Replacements in an antibody Fv modelled against an Endozoicomonas nucleotidyltransferase family protein

The starting design was an antibody Fv set against a largely helical patch of a nucleotidyltransferase family protein from an unclassified Endozoicomonas. All structures and binding outcomes here were computed, and none was measured experimentally.

Target sequence, possibly a single domain: MPKLTMNELREYRVSIIRIVESYHCSNPGVFGSLARNGYIDEGNDIDILVESTDQTTLFDIGNIECDLKDLLNIPVDVVARESIYEPYRKQIEQDIRVL

Starting design: VH: DVQLQESGPSLVKPSQTLSLTCSVTGDSITNSFWSWIRKFPGNRLEYMGFVFYSGSAEYNPSLKSRISITRDTSKNQYYLDLNSVTTEDTATYYCANGSRDYWGQGTLVTVSA VL: DIVLTQSPATLSVTPGNSVSLSCRASQSIEELLHWYQQKSHESPRLLIKYDNERESGIPSRFSGSGSGTDFTLSINSVETEDFGMYFCQQSDDIPYTFGGGTKLEIK

Modelled complex:
């Protein structure tokens, strides 16, 4: 059994958006294996892209990661769009599924 | 093999708090979110709310001032408290898992003086 | 709140014939629409999740289609065990809401 599917994650949408917006970010989107395959297995992380502002700090990103892990009981990696590691930008932008 | 079982009183007086327990076997409540849903006389279903692993909950706004959904991961149980009940809260109460493929059998709660 | 309007309210069918049940949402809910069967004195039974994903153990005569605002549950060759209430439910926004139901009865 998969640990989580994309459709299951969408049922957390309201709570995910609320968390993201409470830390000066917006427009969470899913990328990585969950977005490409529609599921993740045990041991995989959930990859979330957020839009940030000039007021967003690294503490905000860390707090989003912690609060999403607490919500989902699955590790979450959060990346701000301007912080995407450039070799991966094209793939991430092709894979993204906006919540 | 997931099973859910509601327990609690079948009769509650107006103005009191309705308290129900859902006991879950065959799965850990840490793997999903967990819901309370009720069915009124006349076949109307209402989604009351749900609780996540973290203990955070989302509530139907029509109930927000009166409802609390909590969980105890060590007992593998989650709970409904509905305050200040009236006869309009008479319904069959169901617990269900997040994907709603498993439901308890339902428990009829009558609110009557 | 997102309103789900189910039609018809009652549908009479002879076993062996096929039927379609409609659920219309007051705004787009993408594919976040689920279908349940409920017989008298039983708990709801999930049939179709996320518009068209048949739940494990549900006979293939049940199928879901549609998207956005207009959704259909189809039952090919209705069997006597299929009679009862059918509800749609959306999980796109809080509160999650149910439709008013369609009663499927023997003609």
């Amino acid at each position: 059994m998969p640990k989580l599917t994309m459709n299951e994650l969408r049922e957390y949408r309201v709570s995910i958006i609320r968390i993201v917006e409470s830390y000066h970010c917006s427009n969470p989107g899913v990328f990585g294996s969950l977005a490409r395959n529609g599921y993740i297995d045990e041991g995989n992380d959930i990859d979330i892209l957020v839009e940030s502002t000039d007021q967003t700090t690294l503490f905000d990103i860390g707090n989003i990661e912690c609060d999403l892990k607490d919500l989902l009981n699955i590790p979450v990696d959060v990346v701000a769009r301007e912080s995407i590691y450039e070799p991966y930008r094209k793939q991430i932008e092709q894979d993204i599924r906006v919540l | 093999d997931v099973q859910l079982q509601e327990s609690g009183p079948s009769l509650v007086k107006p103005s009191q708090t309705l308290s129900l327990t859902c006991s879950v076997t065959g799965d850990s409540i840490t793997n999903s979110f967990w819901s309370w849903i009720r069915k009124f006389p006349g076949n109307r279903l209402e989604y009351m709310g749900f609780v996540f692993y973290s203990g955070s909950a989302e509530y139907n706004p029509s109930l927000k001032s009166r409802i609390s959904i909590t969980r105890d991961t060590s007992k593998n149980q989650y709970y409904l408290d509905l305050n200040s009940v009236t006869t309009e809260d008479t319904a069959t109460y169901y617990c269900a898992n997040g994907s709603r493929d498993y439901w308890g059998q339902g428990t009829l709660v009558t609110v009557s003086a | 709140d997102i309103v789900l309007t189910q039609s018809p309210a009652t549908l009479s069918v002879t076993p062996g014939n096929s039927v379609s049940l409609s659920c219309r949402a007051s705004q787009s809910i993408e594919e976040l629409l689920h279908w349940y069967q409920q017989k008298s004195h039983e708990s709801p039974r999930l049939l179709i999740k996320y518009d068209n994903e048949r739940e494990s153990g549900i006979p293939s005569r049940f199928s879901g289609s549609g998207s956005g605002t207009d959704f259909t549950l189809s039952i090919n060759s209705v069997e006597t065990e299929d009679f009862g209430m059918y509800f749609c439910q959306q999980s796109d926004d809080i509160p999650y809401t149910f439709g008013g139901g369609t009663k499927l009865e023997i003609k």

Numbering is sequential along each chain. Binder residues are marked VH or VL, and unmarked residues belong to the target.

Glu11 sat at the centre of the site, forming a salt bridge with VH Arg100 and hydrogen bonds with VL Tyr50, Ser91 and Tyr96. VH Phe33 and Phe52 lay against Tyr12, and CDR-H2 extended over Asp70, Leu71 and Asn73. At the edges, VH Glu58 paired with Arg18 and VL Glu30 with Arg10. Each variant was compared with the template, the best design up to that point, and superseded it only if predicted binding improved.

1. VH Phe52→Leu with VL Ser91→Lys reduced predicted binding. The VH phenylalanine had spanned Tyr12, Ser15 and Leu71, whereas leucine reached only Leu71. The VL lysine formed a salt bridge with Glu11, but VH Arg100 lost its own, suggesting that the new charge merely displaced an existing partner.

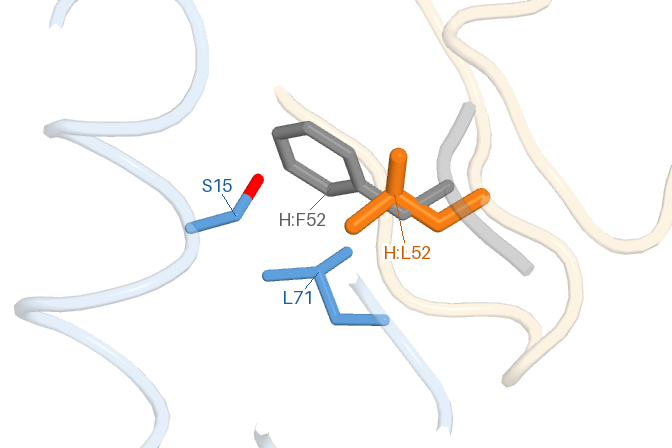
VH Phe52→Leu near Ser15 and Leu71, overlaid on the variant's pose, with old side chains gray, new ones orange and target residues blue. Dashes in these pictures mark polar contacts in a single prediction; only those that persist from model to model count as bonds in the text.

2. VH Tyr53→Phe with VH Ser54→Ala was predicted to be neutral, and the template stayed. Phenylalanine lay against Asp70 and Asn73 as tyrosine had. Alanine still touched Asp70, though the backbone hydrogen bond lapsed. Neither hydroxyl appeared essential.

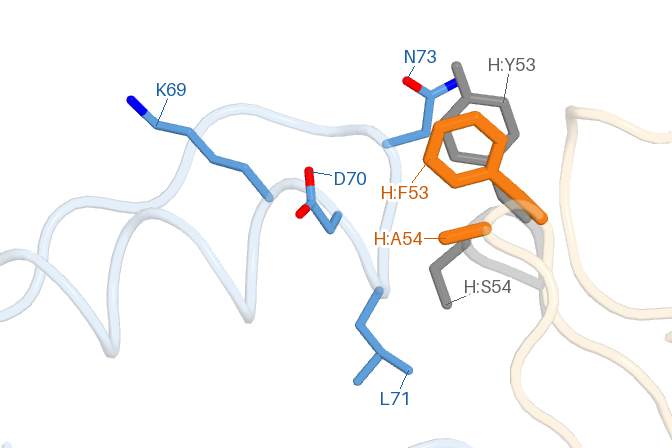
VH Tyr53→Phe and Ser54→Ala beside Asp70, Leu71 and Asn73.

3. Predicted affinity increased with VH Tyr53→Pro and VL Arg54→Leu, and both entered the template. Proline kept the Asn73 contact and exchanged Asp70 for Leu71, a more natural partner for a nonpolar ring. It may also have stiffened CDR-H2. VL position 54 had no consistent target contact in either form, so its share was unclear.

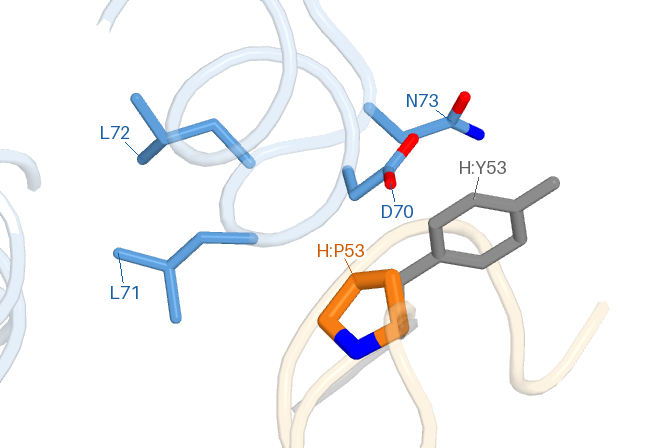
VH Tyr53→Pro beside Asp70, Leu71, Leu72 and Asn73.

4. VH Glu58→Phe with VL Asp92→Pro was predicted to be strongly deleterious, and the complex could not be modelled reliably. The VH glutamate had bonded to Ser15 and Arg18, and the VL aspartate to Arg13. Both arginines thus lost an acidic partner, and proline may also have strained CDR-L3.

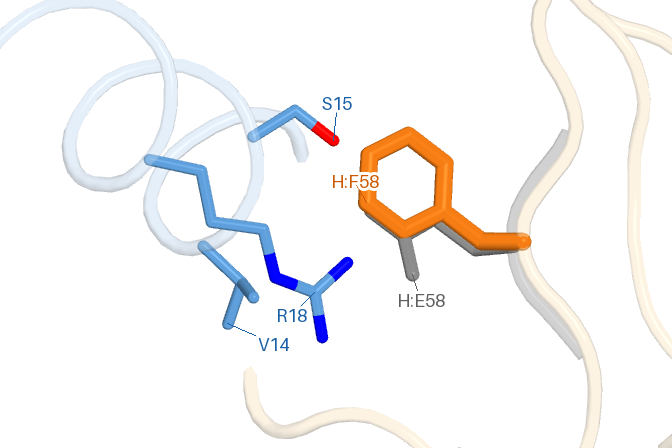
VH Glu58→Phe near Val14, Ser15 and Arg18, superimposed on the template's pose.

5. Combining VH Phe33→Leu, VH Arg100→Met and VL Ile94→Val sharply reduced predicted binding and left the Fv's placement uncertain. The original side chains had supplied a ring against Glu11 and Tyr12, a salt bridge to Glu11, and a nonpolar contact with Val14. Lost bulk and lost charge could each have contributed.

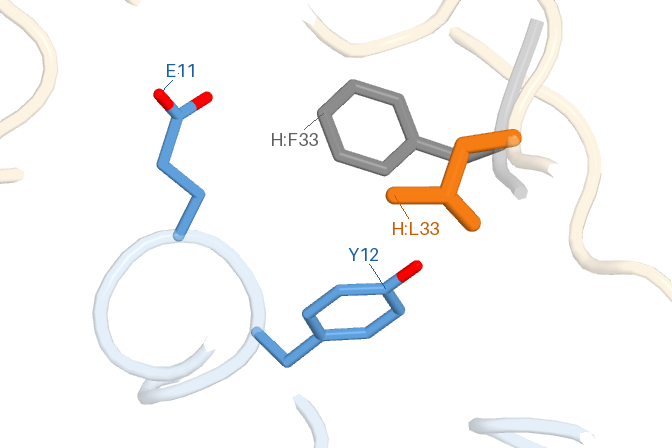
VH Phe33→Leu near Glu11 and Tyr12, superimposed on the template's pose.

6. With VH Ser32→Gly and VL Tyr96→Arg, predicted affinity decreased. Glycine, like serine, only grazed Tyr12. Arginine kept the hydrogen bond to the Glu11 backbone and formed a salt bridge with its side chain, while VL Ser91 lost its close fit there. Another large cation may have crowded Glu11.

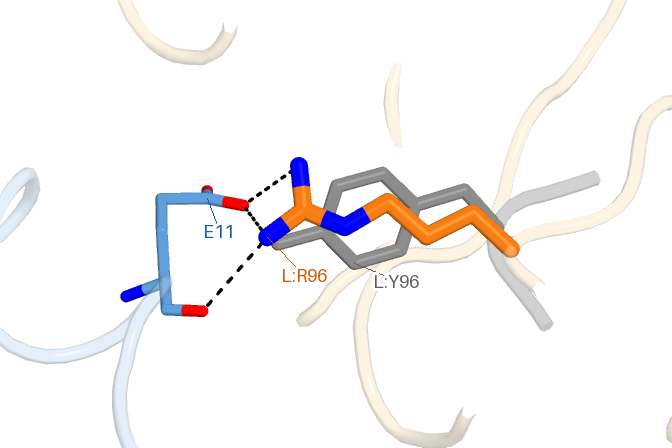
VL Tyr96→Arg beside Glu11.

7. VH Ser32→Arg with VL Tyr96→Phe improved predicted binding and became the template. The long arginine reached new ground, hydrogen-bonding to the Lys3 backbone and pairing with Glu8. Phenylalanine gave up the tyrosine's hydrogen bonds to Glu11, but VL His34 gained one, perhaps compensating. The Arg13 salt bridge passed from VL Asp92 to VL Asp93.

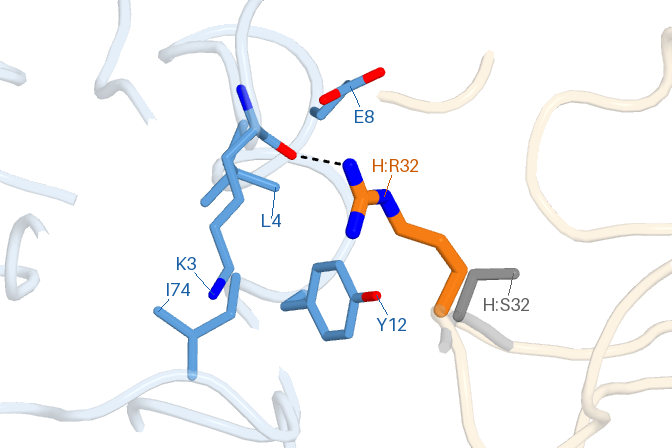
VH Ser32→Arg among Lys3, Leu4, Glu8 and Tyr12.

8. VH Phe50→Gly, Phe52→Gly and Arg100→Lys together caused a large decrease in predicted affinity, with no dependable binding arrangement. The glycines removed the ring covering Tyr12, Ser15 and Leu71, along with a neighbouring ring that had no regular target contact but may have supported the loop. Lysine preserved the charge that had paired with Glu11, though not its geometry.

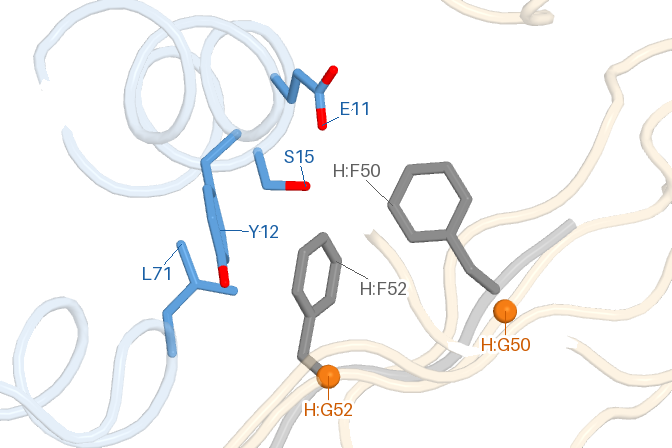
VH Phe50→Gly and Phe52→Gly near Tyr12, Ser15 and Leu71, superimposed on the template's pose.

9. For VH Phe33→Leu with VL Glu31→Asp, predicted binding was greatly reduced. Leucine still touched Glu11 and Tyr12, and aspartate kept the Arg10 salt bridge, so the local contacts explained little. CDR-H2 did rearrange, with VH Pro53 leaving Leu71 and Asn73 for Tyr12 and Leu72. The VH Phe33 ring may have helped to seat that loop.

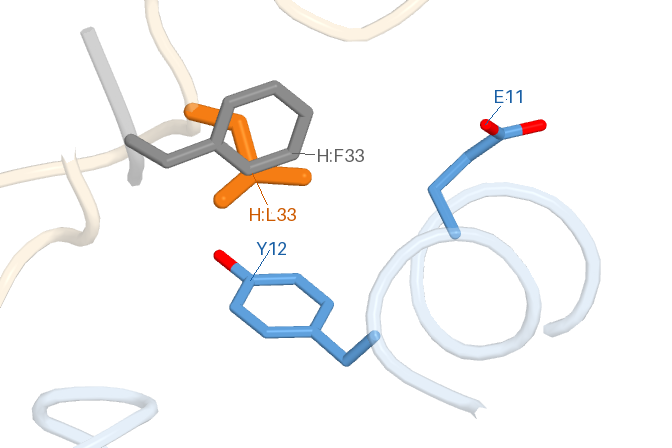
VH Phe33→Leu beside Glu11 and Tyr12.

10. VH Phe52→Leu, VH Ser54→His and VL Leu32→Glu were jointly predicted to be highly deleterious. The new leucine missed Ser15, and histidine touched Asp70 without the former backbone hydrogen bond. VL position 32 left Asn7 and Arg10 for Arg13, where the glutamate formed no salt bridge. The Fv shifted, and VH Thr30 and Pro53 released Asn73.

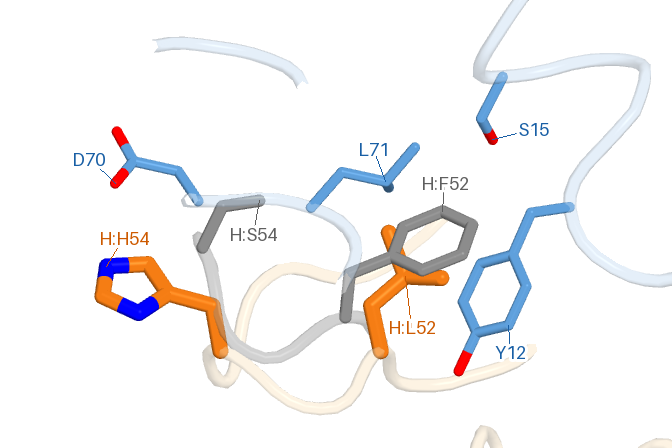
VH Phe52→Leu and Ser54→His with Tyr12, Ser15, Asp70 and Leu71.

11. Predicted affinity fell steeply with VH Phe52→Leu, VL Ile29→Val and VL Leu32→Tyr. The VH leucine again missed Ser15, and VL position 29 stayed out of contact. Tyrosine hydrogen-bonded to Arg13 instead of resting on Asn7 and Arg10. That bond apparently could not offset the losses, which included the VH contacts with Asn73.

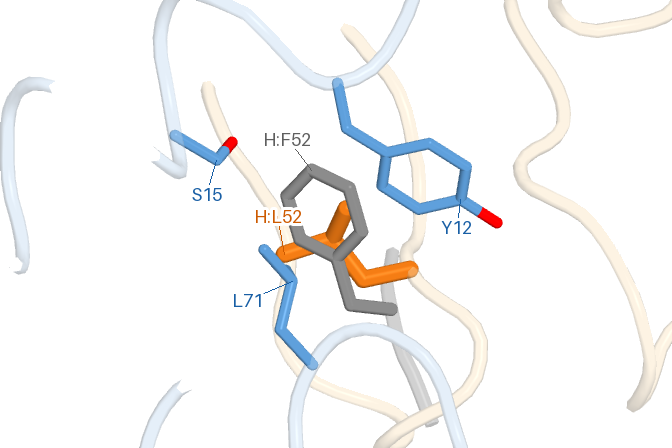
VH Phe52→Leu with Tyr12, Ser15 and Leu71.

12. The variant carrying VH Phe52→Val, VL Asp93→Gln and VL Phe96→Arg had much weaker predicted binding. Valine retained only Leu71. Neutral glutamine lost the Arg13 salt bridge, although VL Asp92 resumed it. Arginine bonded to the Glu11 backbone, while VL His34 lost its bond to that residue. Uncovering Tyr12 and disturbing Glu11 were both plausible costs.

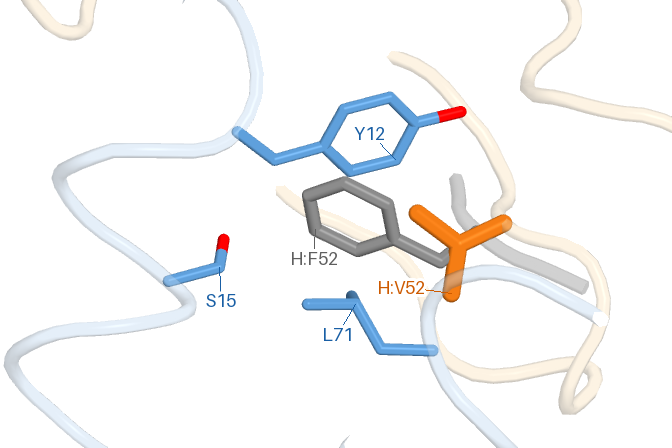
VH Phe52→Val with Tyr12, Ser15 and Leu71.

13. VH Phe33→Leu with VL His34→Ala markedly reduced predicted binding. Leucine touched Tyr12 but not Glu11, and alanine could not supply the histidine's hydrogen bond to Glu11. CDR-H2 also slid, moving the backbone bond of VH Ser54 from Asp70 to Leu71. All three variants with VH Leu33 had now fared poorly, though each carried other replacements.

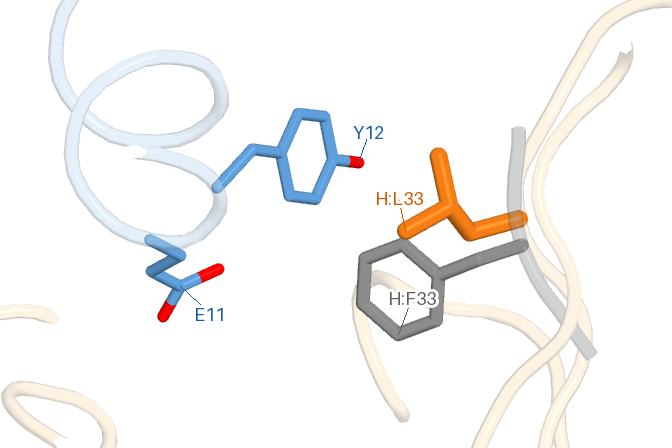
VH Phe33→Leu near Glu11 and Tyr12.

14. VH Thr30→Asn, Phe52→Ala and Ser56→Glu were predicted to be deleterious in combination. The backbone hydrogen bond to Asn73 disappeared, and alanine only brushed Leu71. Glutamate gained a salt bridge with Arg18, where serine had merely skimmed Leu71. That gain was seemingly outweighed by the missing ring and by VH Arg32 letting go of Lys3 and Glu8.

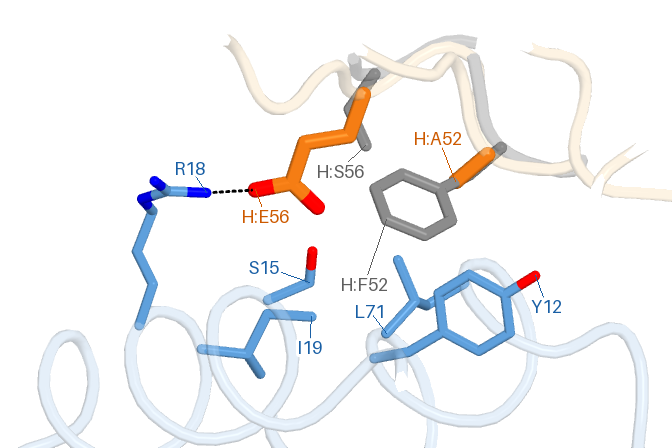
VH Phe52→Ala and Ser56→Glu with Tyr12, Ser15, Arg18 and Leu71.

15. A large drop in predicted affinity followed VH Ser54→Asn with VL Leu32→Tyr. Asparagine still hydrogen-bonded to the Asp70 backbone, but tyrosine again left Asn7 and Arg10 for Arg13. The Fv moved, separating VL Glu30 from Arg10 and VH Pro53 from Leu71 and Asn73. Larger side chains at these positions may have fitted the original seating poorly.

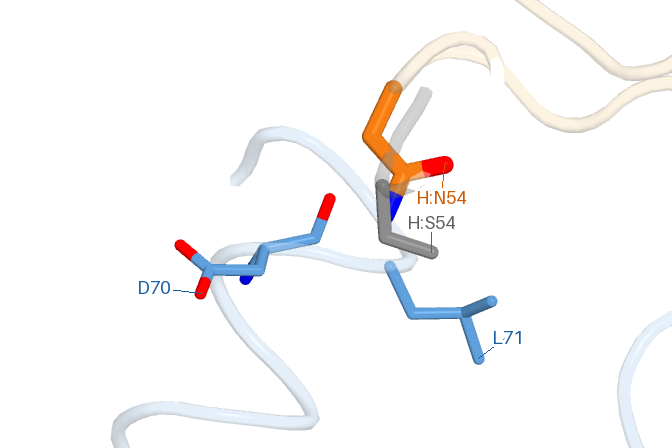
VH Ser54→Asn beside Asp70 and Leu71.

16. VL Glu31→Asp, Asp92→Tyr and Ile94→Tyr increased predicted affinity, and all three were carried forward. VL Asp31 maintained the Arg10 salt bridge. VL Tyr92 gave up the aspartate's pairing with Arg10, but kept the backbone bond to Arg13 and lay against that residue. VL Tyr94 extended the Val14 contact to Ser15, adding a hydrogen bond. Broader coverage of the helix probably outweighed the lost charge pairs, which included VH Arg32 with Glu8.

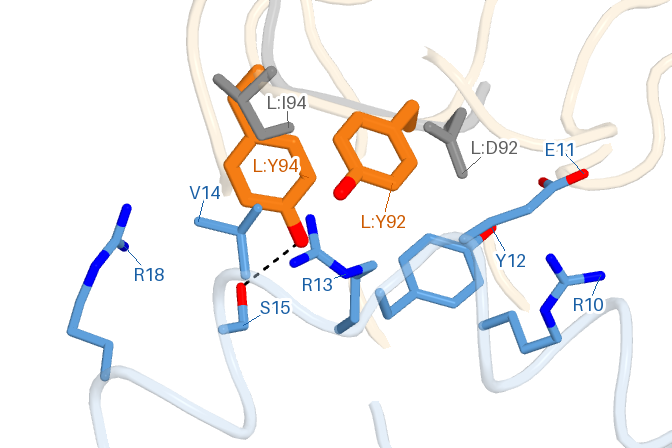
VL Asp92→Tyr and Ile94→Tyr along Arg10, Arg13, Val14 and Ser15.

17. Predicted binding was reduced by VH Ser56→Ile with VL Ser91→Tyr. Isoleucine made fuller contact with Leu71 than serine had. Tyrosine touched Glu11 without the serine's hydrogen bond, and VL Tyr50 lost its bond there too. VH Phe52 also left Tyr12, and VL Glu30 left Arg10. As with lysine, a bulky residue at VL position 91 seemed to disrupt the bonding around Glu11.

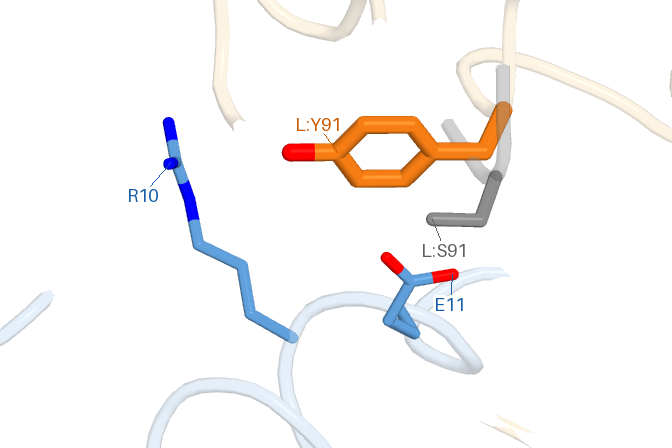
VL Ser91→Tyr beside Arg10 and Glu11.

Variant 16 was the best design overall, with a confidently modelled interface and predicted binding far above that of the start. It carried VH Ser32→Arg and Tyr53→Pro, plus VL Glu31→Asp, Arg54→Leu, Asp92→Tyr, Ile94→Tyr and Tyr96→Phe.

Final design: VH: DVQLQESGPSLVKPSQTLSLTCSVTGDSITNRFWSWIRKFPGNRLEYMGFVFPSGSAEYNPSLKSRISITRDTSKNQYYLDLNSVTTEDTATYYCANGSRDYWGQGTLVTVSA VL: DIVLTQSPATLSVTPGNSVSLSCRASQSIEDLLHWYQQKSHESPRLLIKYDNELESGIPSRFSGSGSGTDFTLSINSVETEDFGMYFCQQSYDYPFTFGGGTKLEIK

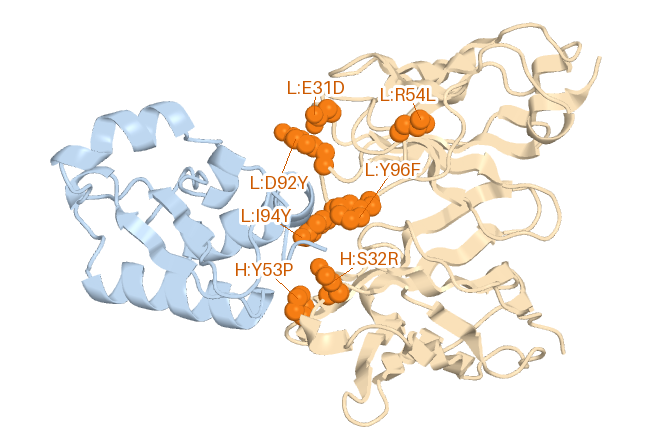
The final complex, with the target pale blue, the binder pale orange and side chains differing from the start as orange spheres.

No replacement was tested alone, so the target's preferences were inferred from combinations. The predictions favored aromatic cover for Tyr12 and Leu71–Leu72, supplied by VH Phe33, Phe50 and Phe52, with compact VH Pro53 and Ser54 alongside. At Glu11 they favored a single salt bridge from VH Arg100 and hydrogen bonds from VL His34, Tyr50 and Ser91, with VL Phe96 nearby. At the edges they favored acids at VL 30 and 31 for Arg10 and at VH 58 for Arg18, tyrosines at VL 92 and 94 along Arg13–Ser15, and VH Arg32 reaching the Pro2–Lys3 backbone. The changes to avoid, by the same predictions, were shrinking VH Phe33 or Phe52, enlarging VL Ser91, placing arginine at VL 96, and exchanging VL Leu32 for glutamate or tyrosine.